The target is a glutaredoxin-like protein from Kluyveromyces: MFRNIRKFHSSKILYNISDVQLTLFSKQQCGLCDTAKSVMDQVLQKPDFKDCKYKVVDIMDPENKQWFDKYCFDVPVLHAHNIDNASEGKVEKLFHRFDEKKVQDLVVKIK

The starting binder is a 112-residue nanobody (VHH): EVQLVESGGGLVQAGGSLRLSCVASGITLRGHFLAWYRQPPGNERDWVATILGDIILYADSVKGRFTVSRDNAKNTLYLQMNSLEPEDTATYYCWDGDADIWGQGTLVTVSS

The predicted pose of the binder on its target:
């Protein structure tokens, strides 16, 4: 089974999956957020993805006001970014409803 | 040892400008989730600005006056503060949200 996916050209270089930060923006009393957490648990059990960094951000926490202001009508929102990102690449995002395949594809897109 | 060290604070008159710097050692800031917070005297710490990839966000109270930026070659996060008001008086802290570390802060005092 292939463990890496080429990004667009045959010269695609394997990236270190442990440099991928996944961040789930969520709130309490949010059914879609609970579903998203379950999806994340399932993805992170898989060998190819288990070493991704992962955290959950509660947008209702006053310290996270920036994320409440940005995402209060959109949670759950999943960010993916590379913390050793030489290209300073964009933050990739999924909104509202997403399954394991969409999360896996998101991680593969990170460069 | 991993550190963030802020500098550039001081006393300035209302309407003035300051540029704060946050120099990282032991980690690389490029690509990281970075933010500035401030703690006014006797008050709780408040979020000021965030930079993460192409996401740049500002608190309403500083929009149009403050600009956050990063110089990857110098491994430094900046906060340019223009049109300063007495309400901007605070200790300013930088934060790396990926490493979950804070600087020790730099005091900004804005007098009228």
């Amino acid at each position: 089974m292939f463990r890496n996916i080429r990004k667009f050209h045959s010269s695609k270089i394997l990236y270190n999956i442990s440099d991928v930060q996944l961040t789930l923006f969520s709130k309490q009393q949010c059914g879609l957020c609970d579903t998203a957490k379950s999806v994340m648990d399932q993805v992170l059990q898989k060998p190819d993805f288990k070493d991704c960094k992962y955290k959950v951000v509660d947008i209702m926490d006053p310290e996270n006001k920036q994320w409440f202001d940005k995402y209060c009508f959109d949670v759950p929102v999943l960010h993916a970014h590379n913390i050793d990102n030489a290209s300073e690449g964009k933050v990739e995002k999924l909104f509202h409803r997403f399954d394991e395949k969409k999360v896996q594809d998101l991680v593969v897109k990170i460069k | 040892e991993v550190q963030l060290v802020e500098s550039g604070g001081g006393l300035v008159q209302a309407g003035g400008s300051l540029r704060l710097s946050c120099v990282a050692s032991g980690i690389t800031l490029r690509g990281h989730f970075l933010a500035w917070y401030r703690q006014p005297p006797g008050n709780e710490r408040d979020w000021v600005a965030t930079i993460l990839g192409d996401i740049i966000l500002y608190a309403d109270s500083v929009k149009g006056r403050f600009t956050v930026s990063r110089d990857n070659a110098k491994n430094t996060l900046y906060l340019q503060m223009n049109s300063l008001e007495p309400e901007d008086t605070a200790t300013y802290y930088c934060w790396d949200g990926d490493a979950d570390i804070w600087g020790q802060g730099t005091l900004v005092t804005v007098s009228s």

In the starting model, the nanobody covers a site with three parts. A helical patch of the target, carrying Q66, W67 and K70, meets binder residues F33, W47, T50 and L57. Target strands present K55, H81, V91 and K93 to CDR2 and CDR3, and the target loop around I83 and N85 lies against CDR1. Residues are numbered sequentially along each chain, not by an antibody scheme.

All structures and binding outcomes here are computed rather than measured. Each step makes one or two substitutions in the parent, meaning the best design so far, and is compared with it.

Step 1 is G97S in CDR3, where the glycine backbone hydrogen bonds to target K55. Predicted binding is much weaker, and the variant has no reliable placement on the target. Glycine fits tight spaces and allows backbone angles that other residues find costly, so serine may crowd the site or reshape the loop.

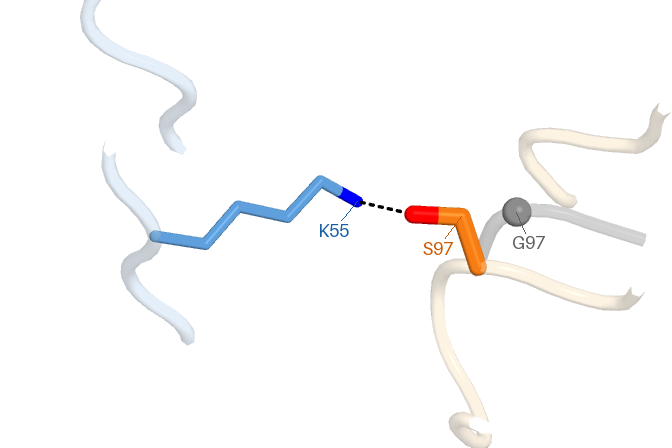
G97S beside target K55, with the old side chain in gray, the new one in orange and target residues in blue. Throughout, dashed lines are the polar contacts of just the one model drawn; some don't hold up in repeat predictions, and the text doesn't count them.

Step 2, L57R, changes a CDR2 leucine that rests against target W67 and K70. The variant ranks far lower, and its binding position is uncertain. A plausible reason is that arginine gives up a compact hydrophobic contact with the tryptophan while bringing a positive charge near the lysine.

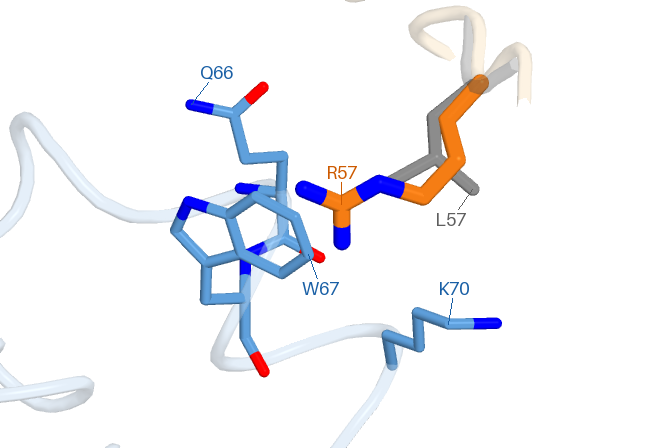
L57R laid onto the parent's pose, with target Q66, W67 and K70.

Step 3 makes R30A in CDR1, shortening an arginine that lies against target N85 and A86. This is a much poorer predicted binder, with no dependable model of the complex. Alanine's lone methyl group probably cannot replace the arginine's reach along the target loop.

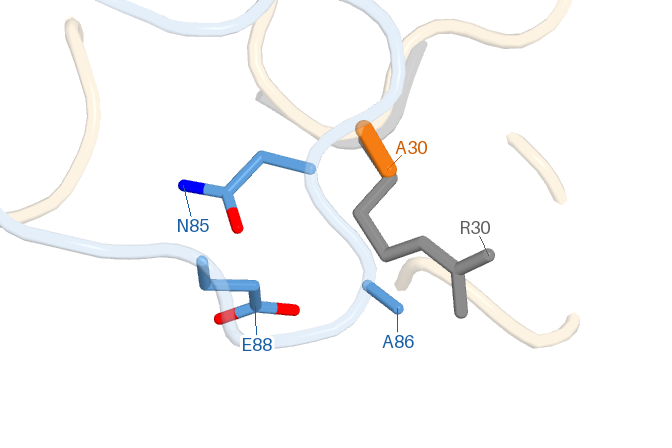
R30A overlaid on the parent's pose near target N85, A86 and E88.

Step 4 is the pair L29I/G97S. Binder L29 has no consistent contact with the target, while G97 makes the backbone bond to target K55. The pair ranks lower than the parent. The drop is smaller than for G97S alone, but neither variant docks convincingly, so contacts cannot explain the difference.

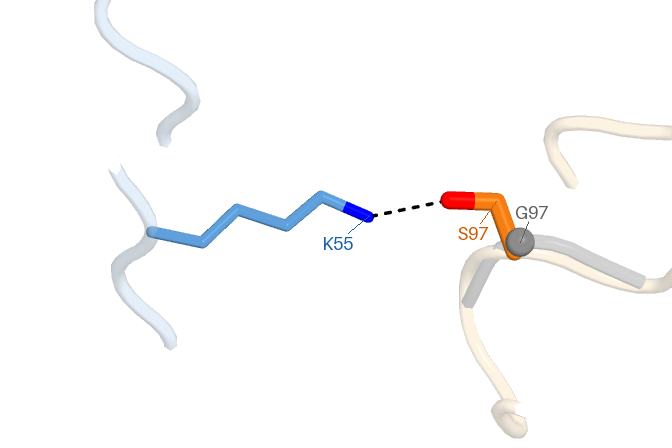
The G97S substitution of step 4, with target K55.

Step 5, R30V, puts a short, branched side chain where the arginine meets target N85 and A86. It is computed to be very unfavorable, and no clear binding arrangement emerges. Valine is more hydrophobic than alanine, but it too lacks arginine's length, charge and hydrogen bond donors, any of which may matter.

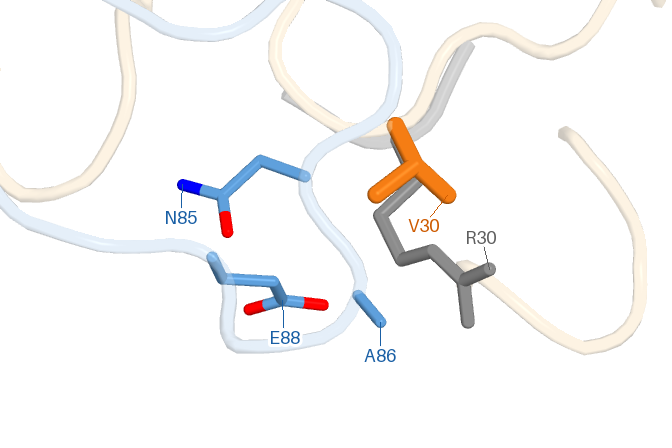
R30V placed on the parent's pose, alongside target N85, A86 and E88.

Step 6 is R30G/L52E. It removes the side chain lying on target N85 and A86, and puts an acid in place of the CDR2 leucine that touches target H81 and V91. Predicted binding is weaker, with the complex poorly defined. Losing the arginine and putting a charge against a valine could both hurt, and this step cannot separate them.

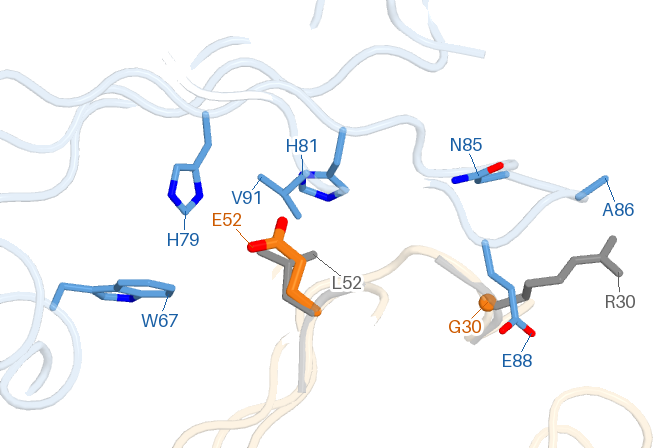
R30G/L52E on the parent's pose, with target W67, H79, H81, N85, A86, E88 and V91.

Step 7, R30Y, offers target N85 and A86 an aromatic ring in place of the arginine. The design ranks far below the parent and cannot be placed with confidence. Since a large side chain fares badly just as the small ones do, position 30 probably needs something beyond bulk, such as positive charge or flexible reach.

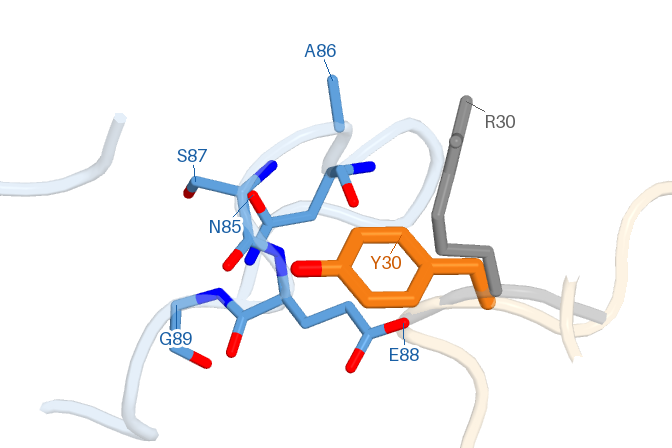
R30Y superimposed on the parent's pose, beside the target loop from N85 to G89.

Step 8 combines G31F/L57F. Binder G31 only grazes target H81, N82, I83 and N85, and L57 sits against target W67 and K70. The result is a much poorer predicted binder whose contacts cannot be read reliably. Either ring might be too large for its space, though neither is tested alone.

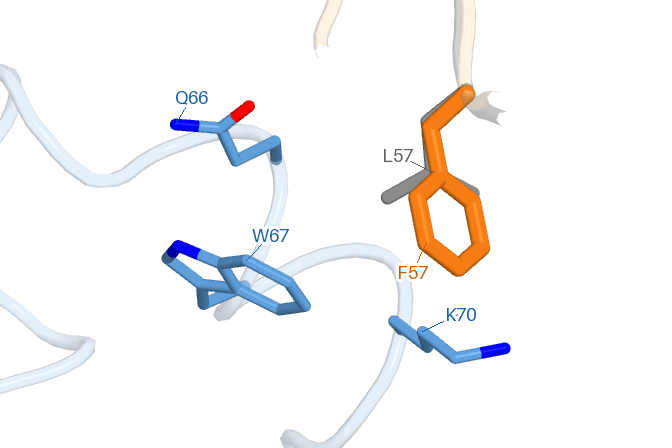
L57F laid onto the parent's pose, near target Q66, W67 and K70.

Step 9 is H32N in CDR1. The histidine leans on target I83 and hydrogen bonds to its backbone. Predicted binding is much stronger, and this variant replaces the starting design as the parent.

N32 hydrogen bonds to the backbone of target N82, pairs backbone to backbone with I83, and sits against I83 and N85. Elsewhere, binder R30 gains contact with target D84, and binder L52 with target W67. The smaller amide likely lets CDR1 settle closer to the target loop, whose backbone offers natural partners for asparagine's donor and acceptor groups.

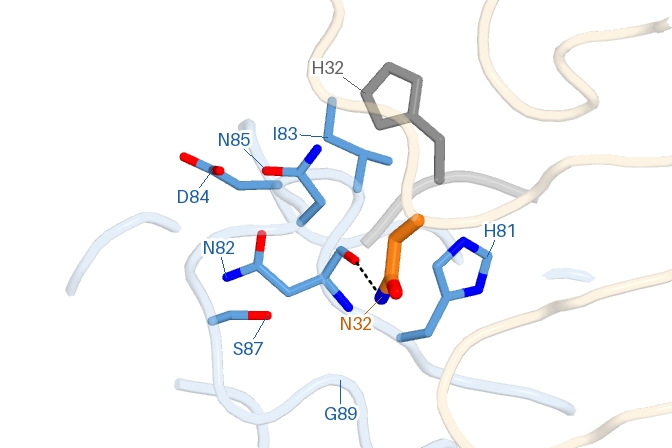
H32N among target H81, N82, I83, D84, N85, S87 and G89.

Step 10 makes L29F/D54E. Binder L29 has no lasting target contact, and D54 in CDR2 hydrogen bonds to the backbone of target V91. The pair is computed to be favorable, so both substitutions join H32N in the parent.

F29 just brushes target N85, while E54 rests on target G89 and forms a bond between their backbones. Binder N32 also gains contact with target D84, and framework residue R45 forms a salt bridge with target E63. These scattered gains suggest a small adjustment of the whole interface, which cannot be credited to either substitution alone.

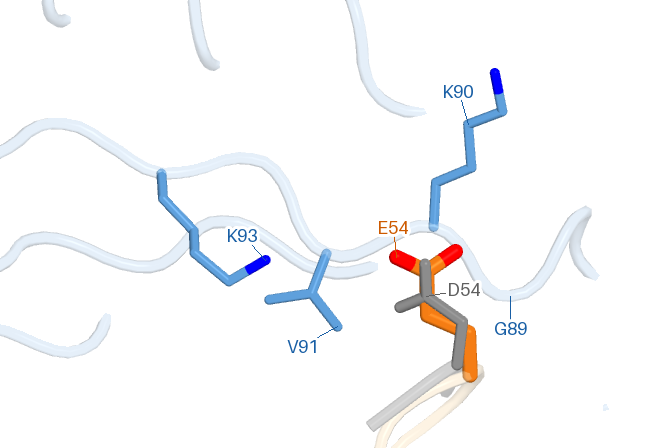
D54E with target G89, K90, V91 and K93.

Step 11 applies G97S to this parent, in which the glycine backbone still bonds to target K55. It ranks far lower, without a trustworthy docked structure. The changes in CDR1 and CDR2 apparently do not make CDR3 tolerant of serine here.

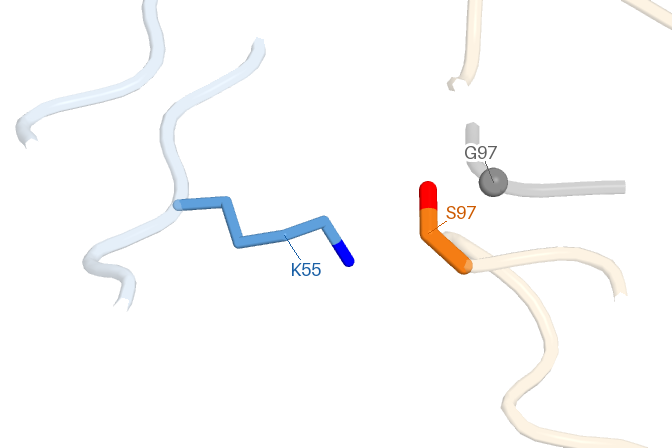
G97S in step 11, next to target K55.

Step 12, N32H, restores the histidine. The asparagine it replaces bonds to the backbones of target N82 and I83 and touches I83, D84 and N85. Predicted binding becomes much weaker, and the placement becomes uncertain. This mirrors step 9 and supports the idea that the compact amide fits the loop better than a ring, even with F29 and E54 present.

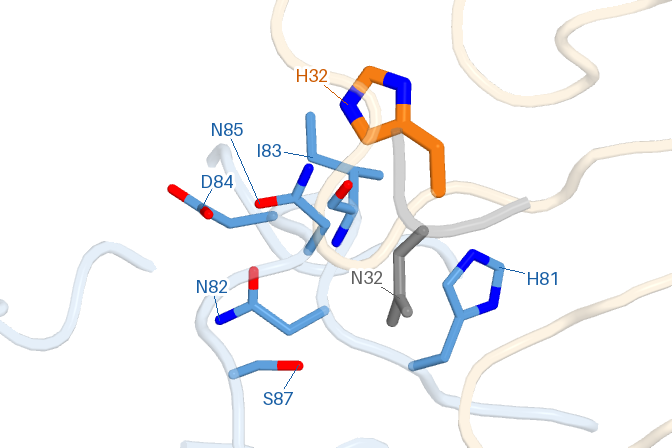
N32H overlaid on the parent's pose, with target H81 through N85 and S87.

Step 13, G53N/G97Q, replaces two binder glycines. G53 lightly contacts target G89, and G97 holds the backbone bond to target K55. The combination is computed to be strongly unfavorable and yields no well-defined complex. The serine results make position 97 a likely cause, but G53N may contribute too.

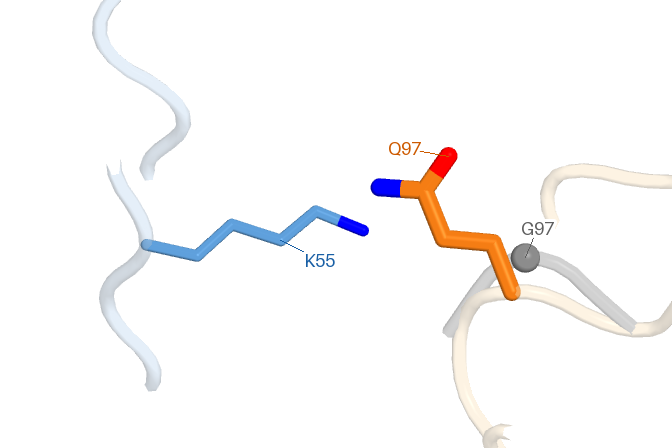
G97Q placed on the parent's pose beside target K55.

Step 14 tries G97N alone at the same backbone contact with target K55. This is a far poorer predicted binder, with no settled position on the target. Asparagine is often the best stand-in for glycine at unusual backbone angles, so the result hints that there is little room for a side chain.

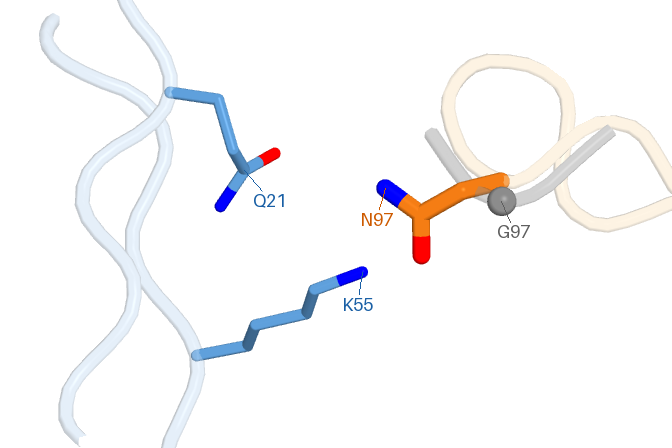
G97N on the parent's pose, with target Q21 and K55.

Step 15 is E54D/G97S, shortening the glutamate that lies on and bonds to target G89 while changing the glycine at target K55. The variant ranks much lower, and its interface is too uncertain to interpret. G97S alone already causes a large drop in this parent, so little can be learned about aspartate versus glutamate.

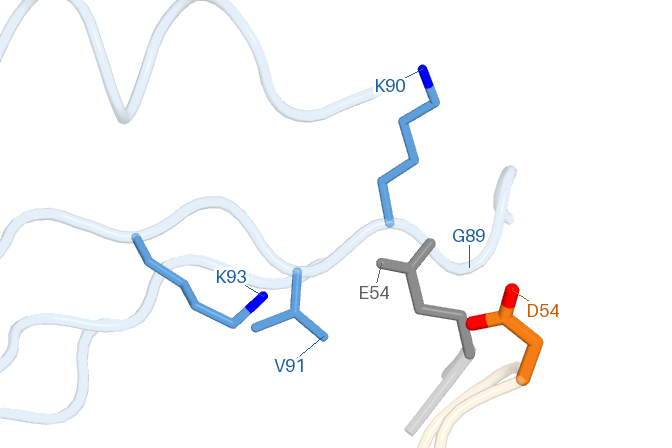
E54D superimposed on the parent's pose, with target G89, K90, V91 and K93.

Step 16 makes F29I/G97S. The phenylalanine has only a glancing contact with target N85, and the glycine bonds to target K55. Predicted binding is far weaker, with no convincing arrangement of the two proteins. The serine could account for the loss by itself, leaving the effect of isoleucine unresolved.

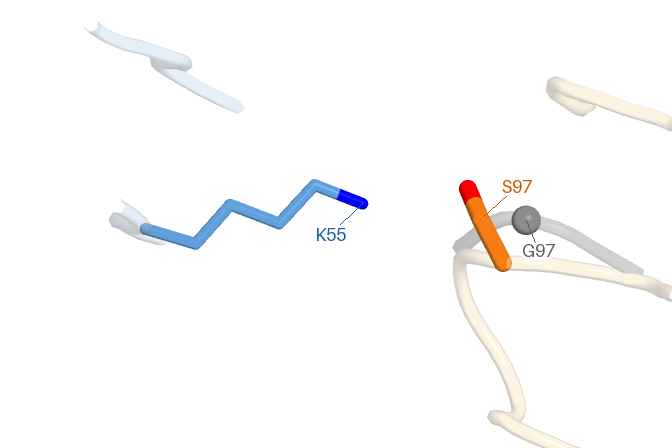
The G97S substitution of step 16 laid onto the parent's pose, with target K55.

The best design overall is the one from step 10, carrying L29F/H32N/D54E: EVQLVESGGGLVQAGGSLRLSCVASGITFRGNFLAWYRQPPGNERDWVATILGEIILYADSVKGRFTVSRDNAKNTLYLQMNSLEPEDTATYYCWDGDADIWGQGTLVTVSS

It ranks far higher than the starting nanobody, and its interface is predicted with moderate confidence.

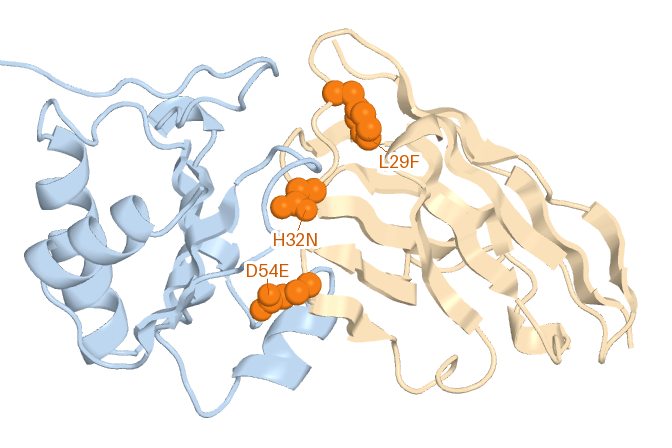
The whole final complex, with the target in pale blue, the binder in pale orange and the side chains that differ from the start as orange spheres.

What the predictions favor most clearly is a close fit between CDR1 and the target stretch from N82 to N85. At binder position 32, that means asparagine, a small amide that can bond to the target backbone. At position 30 it means arginine, which in the final model forms salt bridges with target D19 and D84 while its backbone bonds to N85. F29 and E54 are favored as a pair, with their separate contributions unknown.

In CDR2, the models keep leucines at 52 and 57. Both join binder F33 around target W67, and L52 also covers target H81 and V91. Polar contacts complete the interface: binder W47 and T50 bond to target Q66, binder Y37 and R45 engage target E63, and binder D98 bonds to target H81. Those polar positions are never varied, so their importance rests on the structure alone. In CDR3, the predictions favor glycine at 97, with its backbone bonded to target K55.

The choices to avoid, by these predictions, are histidine at 32, uncharged replacements for R30, arginine at 57 and a side chain at 97. Glutamate at 52, asparagine at 53 and phenylalanine at 31 or 57 also deserve caution, although each appears only as half of an unfavorable pair.